# A nanobody against ribosomal protein uS19c

The starting design is a 116-residue nanobody that lies across strands and loops of the small ribosomal subunit protein uS19c from Pentapetalae, using all three CDRs and part of its framework.

Target sequence: MTRSLKKNPFVANHLLRKINKLNTKAEKDIIITWSRASTIIPTMIGHTIAIHNGKEHLPIYITDRMVGHKLGEFSPTLNFRGHAKNDNRSRR

Starting nanobody: QLQLVESGGGLVQAGGSMRLSCAASGSIGGYFIGWHRQAPGKQRELVAAIIDERTGWDDSVKGRFTISRDNTKNTVYLQMNSLKVEDTAVYYCARGRIWYGGHDYWGQGTQVTVSS

Predicted starting complex, target first:
Amino acid sequence: MTRSLKKNPFVANHLLRKINKLNTKAEKDIIITWSRASTIIPTMIGHTIAIHNGKEHLPIYITDRMVGHKLGEFSPTLNFRGHAKNDNRSRR
Amino acid sequence: QLQLVESGGGLVQAGGSMRLSCAASGSIGGYFIGWHRQAPGKQRELVAAIIDERTGWDDSVKGRFTISRDNTKNTVYLQMNSLKVEDTAVYYCARGRIWYGGHDYWGQGTQVTVSS
Repeated sequence: MTRSLKKNPFVANHLLRKINKLNTKAEKDIIITWSRASTIIPTMIGHTIAIHNGKEHLPIYITDRMVGHKLGEFSPTLNFRGHAKNDNRSRR
Repeated sequence: QLQLVESGGGLVQAGGSMRLSCAASGSIGGYFIGWHRQAPGKQRELVAAIIDERTGWDDSVKGRFTISRDNTKNTVYLQMNSLKVEDTAVYYCARGRIWYGGHDYWGQGTQVTVSS
């Protein structure tokens, strides 16, 4: 039998609690979170989740194709800070 | 260019209530509107948000703050009840779009001071 390597995806507890509460009410609402590291799971589909990108919360609508990805992948930071090599910043 | 103007801030005693308004110079329907706050020395945090009839809140204000909107006035409200000294901050209204990051319009902020 093929071994099943089951990993529970990381989902922050406060986020999971909000999702479960909304799903119990069969409502789609806005979930505010700081957890860029949380994995998108199927119970999140149809909700709007606002994820912080280092400056502000960016709202995204969760679809089935996003499951398995981390929330932070859909809330990209501004490009100024994408450089690790140089320094940072700043010219202009 | 959209403008957002916050109003309604001021001084209030702990346990009191206050209503903030965010008047937009253009349509707010279909847009994500959020109330943020920033206390001195702290990071700006989103405390409540609305898009159409859907609302959300941060745990720090659960049960105390209510966000609502009046589409005929292009205005979003934040009703703050049971205010605490730690709610003292500058409160900002901001607009964004679902599905597409990039456009954030921010108001100038309104000071809320909660005294004991």

Numbering runs sequentially along each chain and follows no antibody scheme. Every judgment of binding here comes from scoring the interface of a predicted structure, so neither structures nor outcomes are measured.

The binder's Phe32, Ala49 and Ile51 gather around target Ile30, whose backbone pairs with that of binder Thr55. Binder Ile98 rests on target Thr48, Pro59 and Ile60. In the framework, Leu46 covers target Ile32 and His57, and Asp59 forms a salt bridge with target Lys18. Each variant is compared with the parent sequence, the best design up to that point.

## CDR2 and CDR3 along the target's strands

W57Y is predicted to strengthen binding greatly and is carried forward. The binder's tryptophan made a backbone hydrogen bond to target Lys18, whereas the tyrosine only grazes Lys18, Ile30 and Ile32. CDR2 releases target Asp29, while framework Gln43 and Arg44 engage the target around His52. The smaller ring may let the framework settle closer.

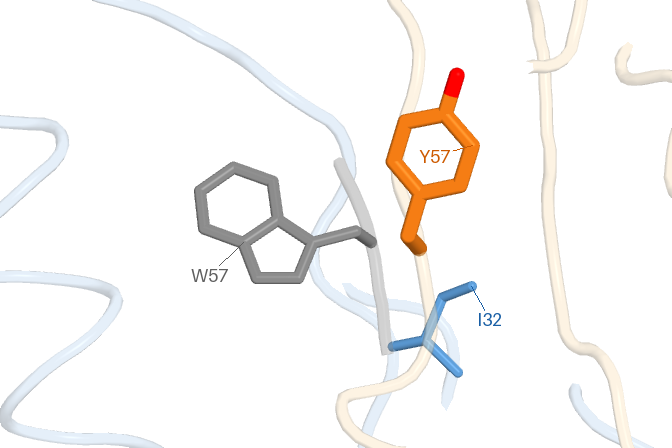
W57Y beside target Ile32, with the old side chain gray, the new one orange and the target blue. Here and below, any dashes link polar atoms that lie close in one sampled model; some don't hold up in repeat predictions, and the text doesn't count them.

I50F/G102Y/H103Y comes out ahead in the prediction and becomes the parent sequence. Binder His103 hydrogen-bonded to target Glu56; Tyr103 lies along Glu56 through Pro59 and bonds to the backbone of target His57. Binder Arg44 also gains a salt bridge to Glu56. Since Phe50 and Tyr102 only skim the target, Tyr103 is a plausible contributor, though this variant does not separate the three.

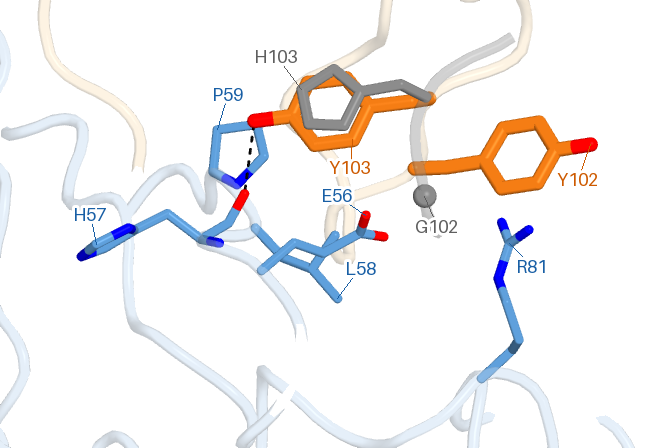
H103Y and G102Y with target Glu56, His57, Leu58, Pro59 and Arg81.

With G56Y/W99F, predicted affinity decreases sharply. Binder Gly56 sat near target Ile30 and Ile32, and binder Trp99 leaned on target Thr63. The variant cannot be placed reliably, so crowding by the new tyrosine is only a guess.

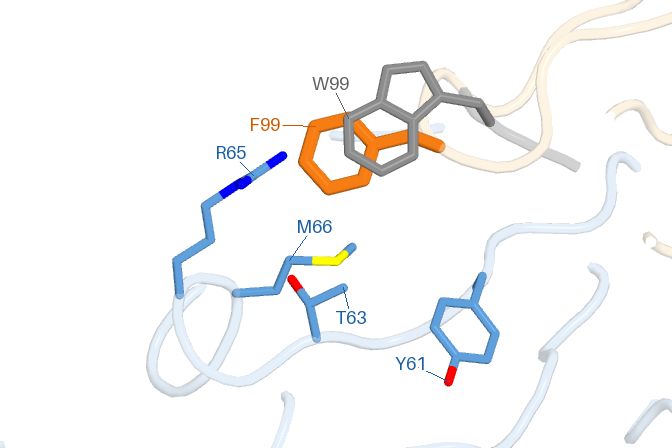
W99F with target Tyr61, Thr63, Arg65 and Met66.

## Around target Ile30 and Pro59

F32N, in CDR1, is expected to reduce affinity severely. The phenylalanine bridged target Ile30 and Pro59, and without it the nanobody finds no convincing position. A small polar amide is probably a poor substitute between these nonpolar side chains.

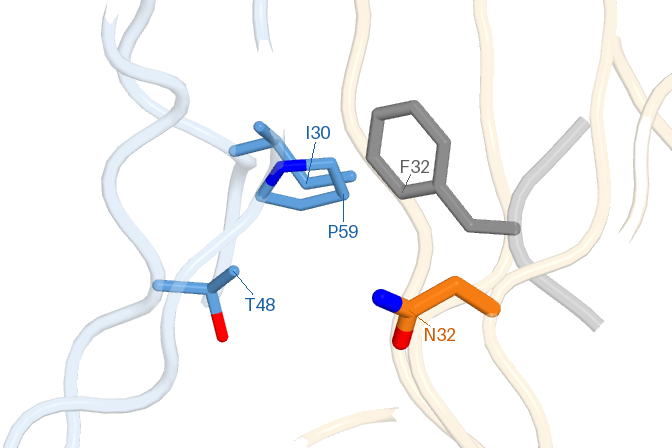
F32N with target Ile30, Thr48 and Pro59.

R54N/Y57H/R97E scores about level with the parent sequence and is not kept. Binder Asn54 still meets target Lys28, while the new histidine and glutamate remain peripheral. Neither arginine's charge appears essential in this combination.

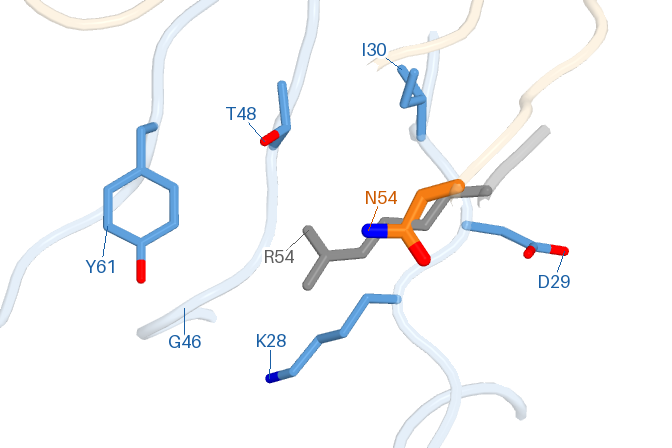
R54N with target residues including Lys28, Asp29 and Ile30.

T55Y/Y103T falls far behind in the prediction. Binder Tyr55 preserves the backbone pairing with target Ile30 and adds a bond to Asp29. Binder Thr103, however, just brushes target Leu58, and the salt bridge from binder Arg44 disappears. Threonine seems too short to cover the strand, although T55Y may share the blame.

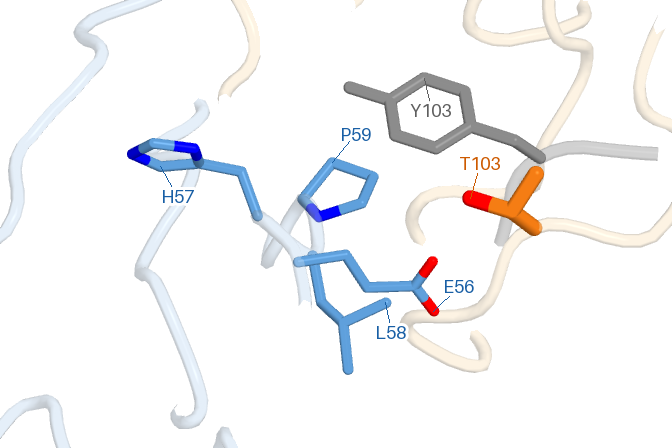
Y103T beside target Glu56, His57, Leu58 and Pro59.

R54I/G56A is predicted to weaken binding substantially. Both new side chains press against target Ile30, but its backbone hydrogen bond with binder Thr55 breaks, and binder Lys62 approaches the like-charged target Lys18. The added packing may cost CDR2 its backbone alignment.

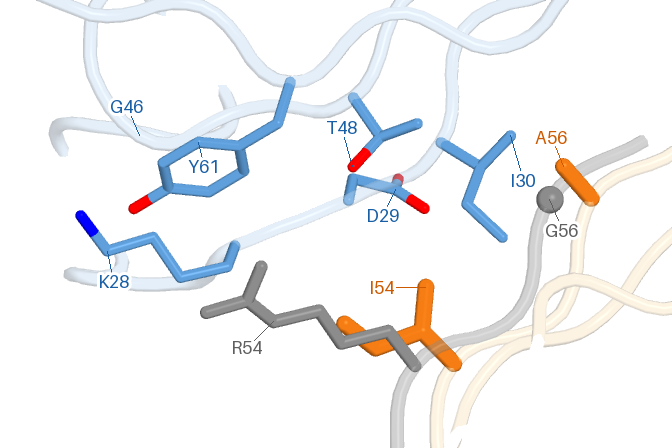
R54I and G56A with target residues including Lys28, Asp29 and Ile30.

## CDR3 and the Glu56 to Tyr61 stretch of the target

Y102F/Y103Q scores below the parent sequence. Binder Phe102 gains contact with target Leu58, but Gln103 gives up the tyrosine's broad contact and its bond to target His57. Binder Ile98 also loses its backbone pairing with target Tyr61. In this pair, a flexible polar side chain apparently cannot replace the ring.

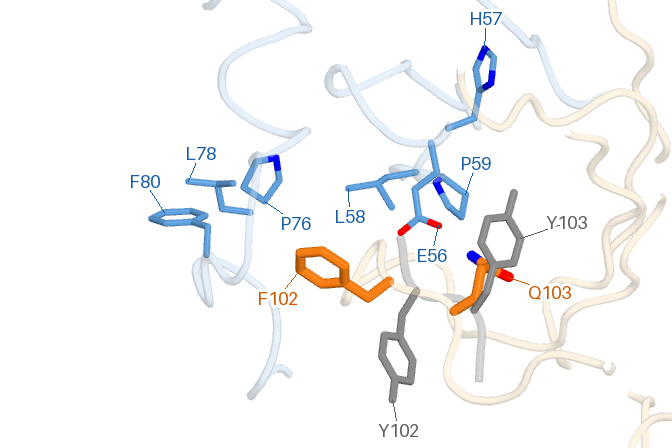
Y103Q and Y102F with target residues including Glu56, His57, Leu58 and Pro59.

Y100W leaves predicted affinity essentially unchanged, and the parent sequence stays. Neither ring holds a steady contact with the target, which may explain the indifference.

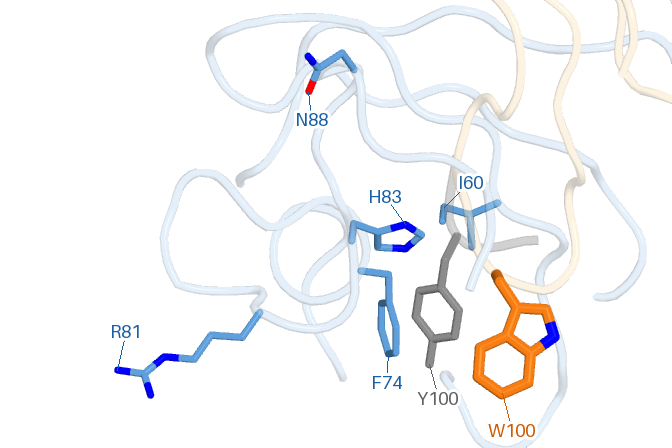
Y100W with target Ile60, Phe74, Arg81, His83 and Asn88.

For R54D/Y103T, predicted affinity decreases steeply. The binder's arginine lay against target Lys28 and its tyrosine along Glu56 through Pro59, but the new complex is too uncertain to interpret. Both variants containing Y103T fare badly, which casts suspicion on it without isolating it.

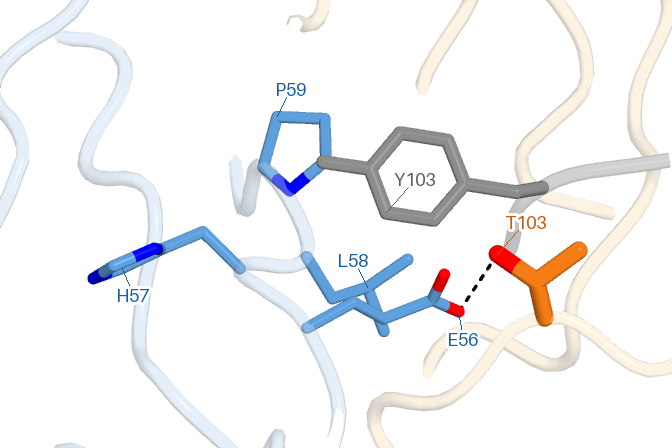
Y103T with the target stretch from Glu56 to Pro59.

W99G/G101R is expected to enhance affinity, and both mutations join the parent sequence. The backbone hydrogen bond with target Pro59 passes from binder Gly101 to the new Gly99. The tryptophan's contact with target Thr63 goes, while Arg101 reaches target Pro76. Moving the flexible glycine may let CDR3 fit the strand better, but neither mutation can be credited alone.

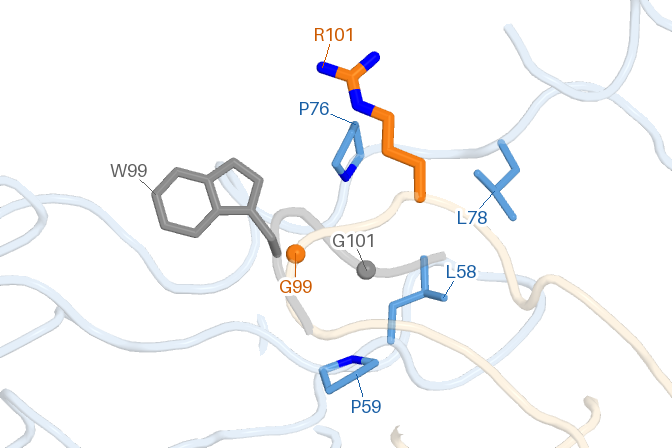
G101R and W99G, with the old binder laid onto the new pose, near target Leu58, Pro59, Pro76 and Leu78.

A49M/R97M/Y103F scores far below this parent sequence. Binder Met49 reaches target Ile30 and Pro59, Met97 has no stable partner, and Phe103 holds only target Leu58. The nanobody shifts, taking its Phe32 off target Ile30 and its Gln43 off target His52. The methionine replacing the small alanine may act as a wedge.

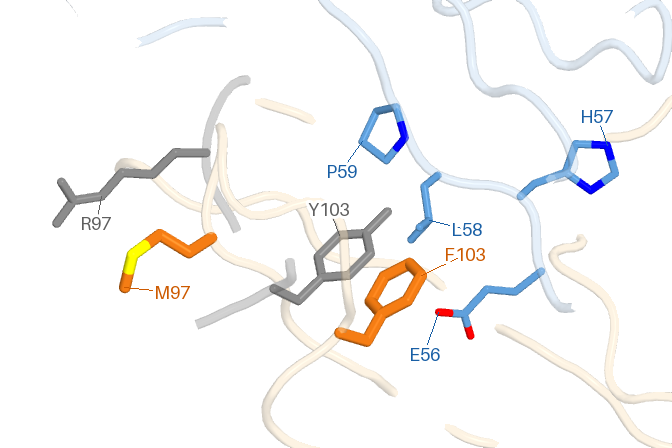
Y103F and R97M with target Glu56, His57, Leu58 and Pro59.

Y103F alone is predicted to weaken binding, though less drastically. Removing the hydroxyl costs the hydrogen bond to the backbone of target His57, and the ring retains only Leu58. Binder His36 picks up contacts with target Glu56 and His57, but binder Arg44 loses its salt bridge. The hydroxyl probably anchors the ring along the strand.

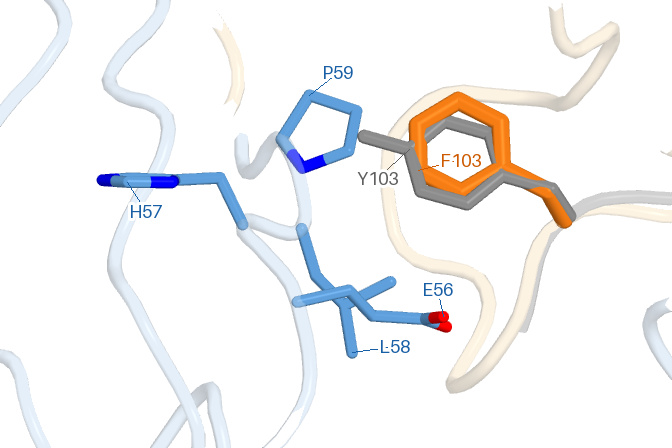
Y103F beside target Glu56 through Pro59.

R101L ties with the parent sequence in the prediction and is set aside. Leucine rests on target Pro76 as arginine did, suggesting that this contact uses the aliphatic part of the side chain and needs no charge.

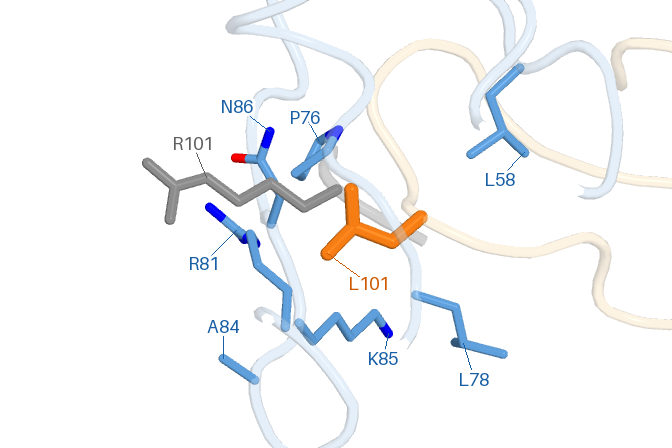
R101L with target residues including Leu58, Pro76 and Leu78.

## Across the three CDRs

F32Y/D58R is expected to reduce affinity markedly. Binder Tyr32 keeps target Pro59 but loses Ile30, and binder Arg58 lies against target Trp34 where aspartate made a hydrogen bond. Framework contacts with target His52 and Trp34 also vanish. Either a hydroxyl in a nonpolar site or the charge reversal could be responsible.

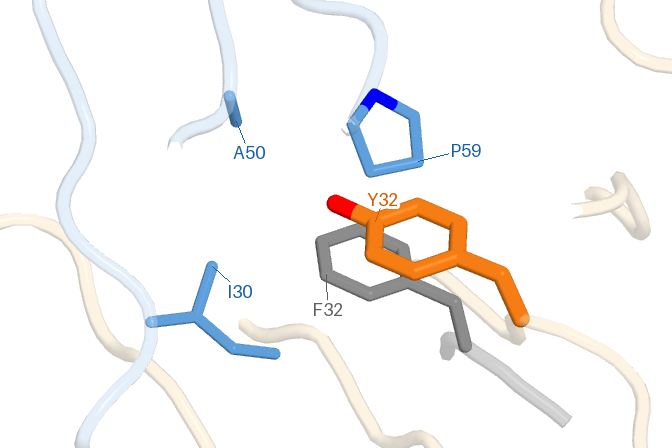
F32Y with target Ile30, Ala50 and Pro59.

E53G makes little difference to predicted affinity and is not adopted. Neither residue engages the target steadily, and nearby gains, including a bond from binder Arg54 to the backbone of target Lys28, bring no clear benefit.

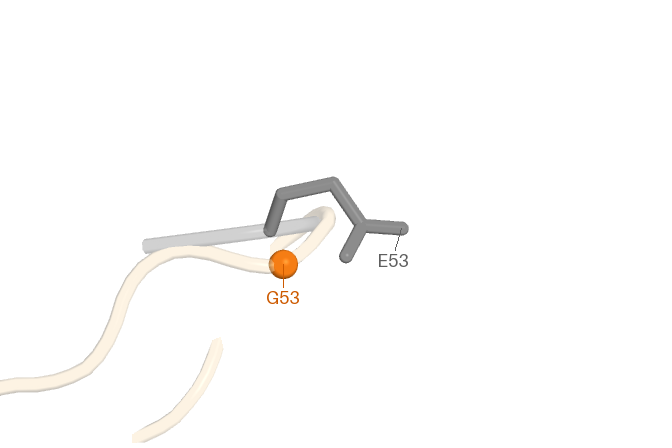
E53G, with no target residue close enough to draw.

G99N comes out roughly even in the prediction, so glycine stays. Asparagine keeps the backbone pairing with target Pro59 and adds a hydrogen bond to the backbone of Tyr61. Glycine is therefore not the only option, though the contacts do not explain why the extra bond earns nothing.

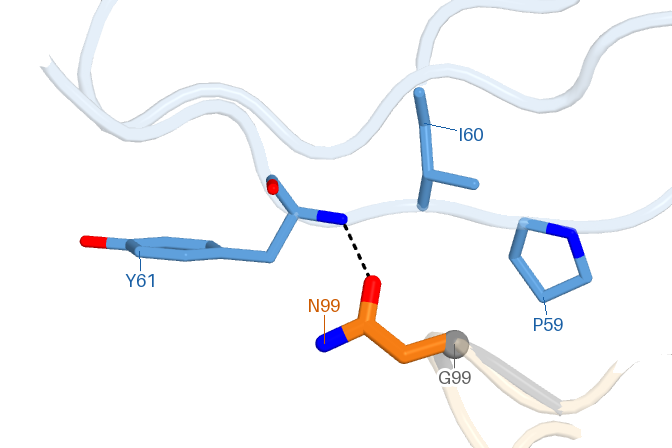
G99N with target Pro59, Ile60 and Tyr61.

## The whole interface

The best design is the W99G/G101R variant, which carries I50F/W57Y/W99G/G101R/G102Y/H103Y in all. Its predicted affinity is far above that of the start, and its interface is modelled with confidence.

Final nanobody: QLQLVESGGGLVQAGGSMRLSCAASGSIGGYFIGWHRQAPGKQRELVAAFIDERTGYDDSVKGRFTISRDNTKNTVYLQMNSLKVEDTAVYYCARGRIGYRYYDYWGQGTQVTVSS

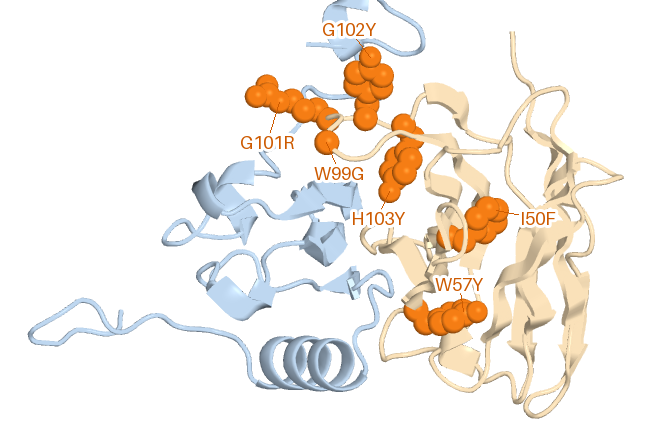
The final complex, with the target pale blue, the binder pale orange and the side chains that differ from the start as orange spheres.

The predictions favor a binder that covers target Ile30 and Pro59 with nonpolar side chains and hydrogen-bonds to the nearby backbone. Single mutations support binder Phe32 as the hydrophobic bridge, Tyr103 with its hydroxyl, and tyrosine over tryptophan at position 57. Binder Ile51 and Ile98 extend the packing, while positions 55 and 99 supply backbone pairing. Glycine or asparagine serves at 99, and arginine or leucine at 101. The binder's Gln43 through Leu46, Asp58 and Asp59 complete the interface, and its positions 53 and 100 tolerate the changes tried.

The predictions disfavor a small polar residue at binder position 32 and every tested replacement of Tyr103. With less certainty, because these mutations came in combinations, they also argue against enlarging Ala49 or Gly56 and against reversing the charge of Asp58.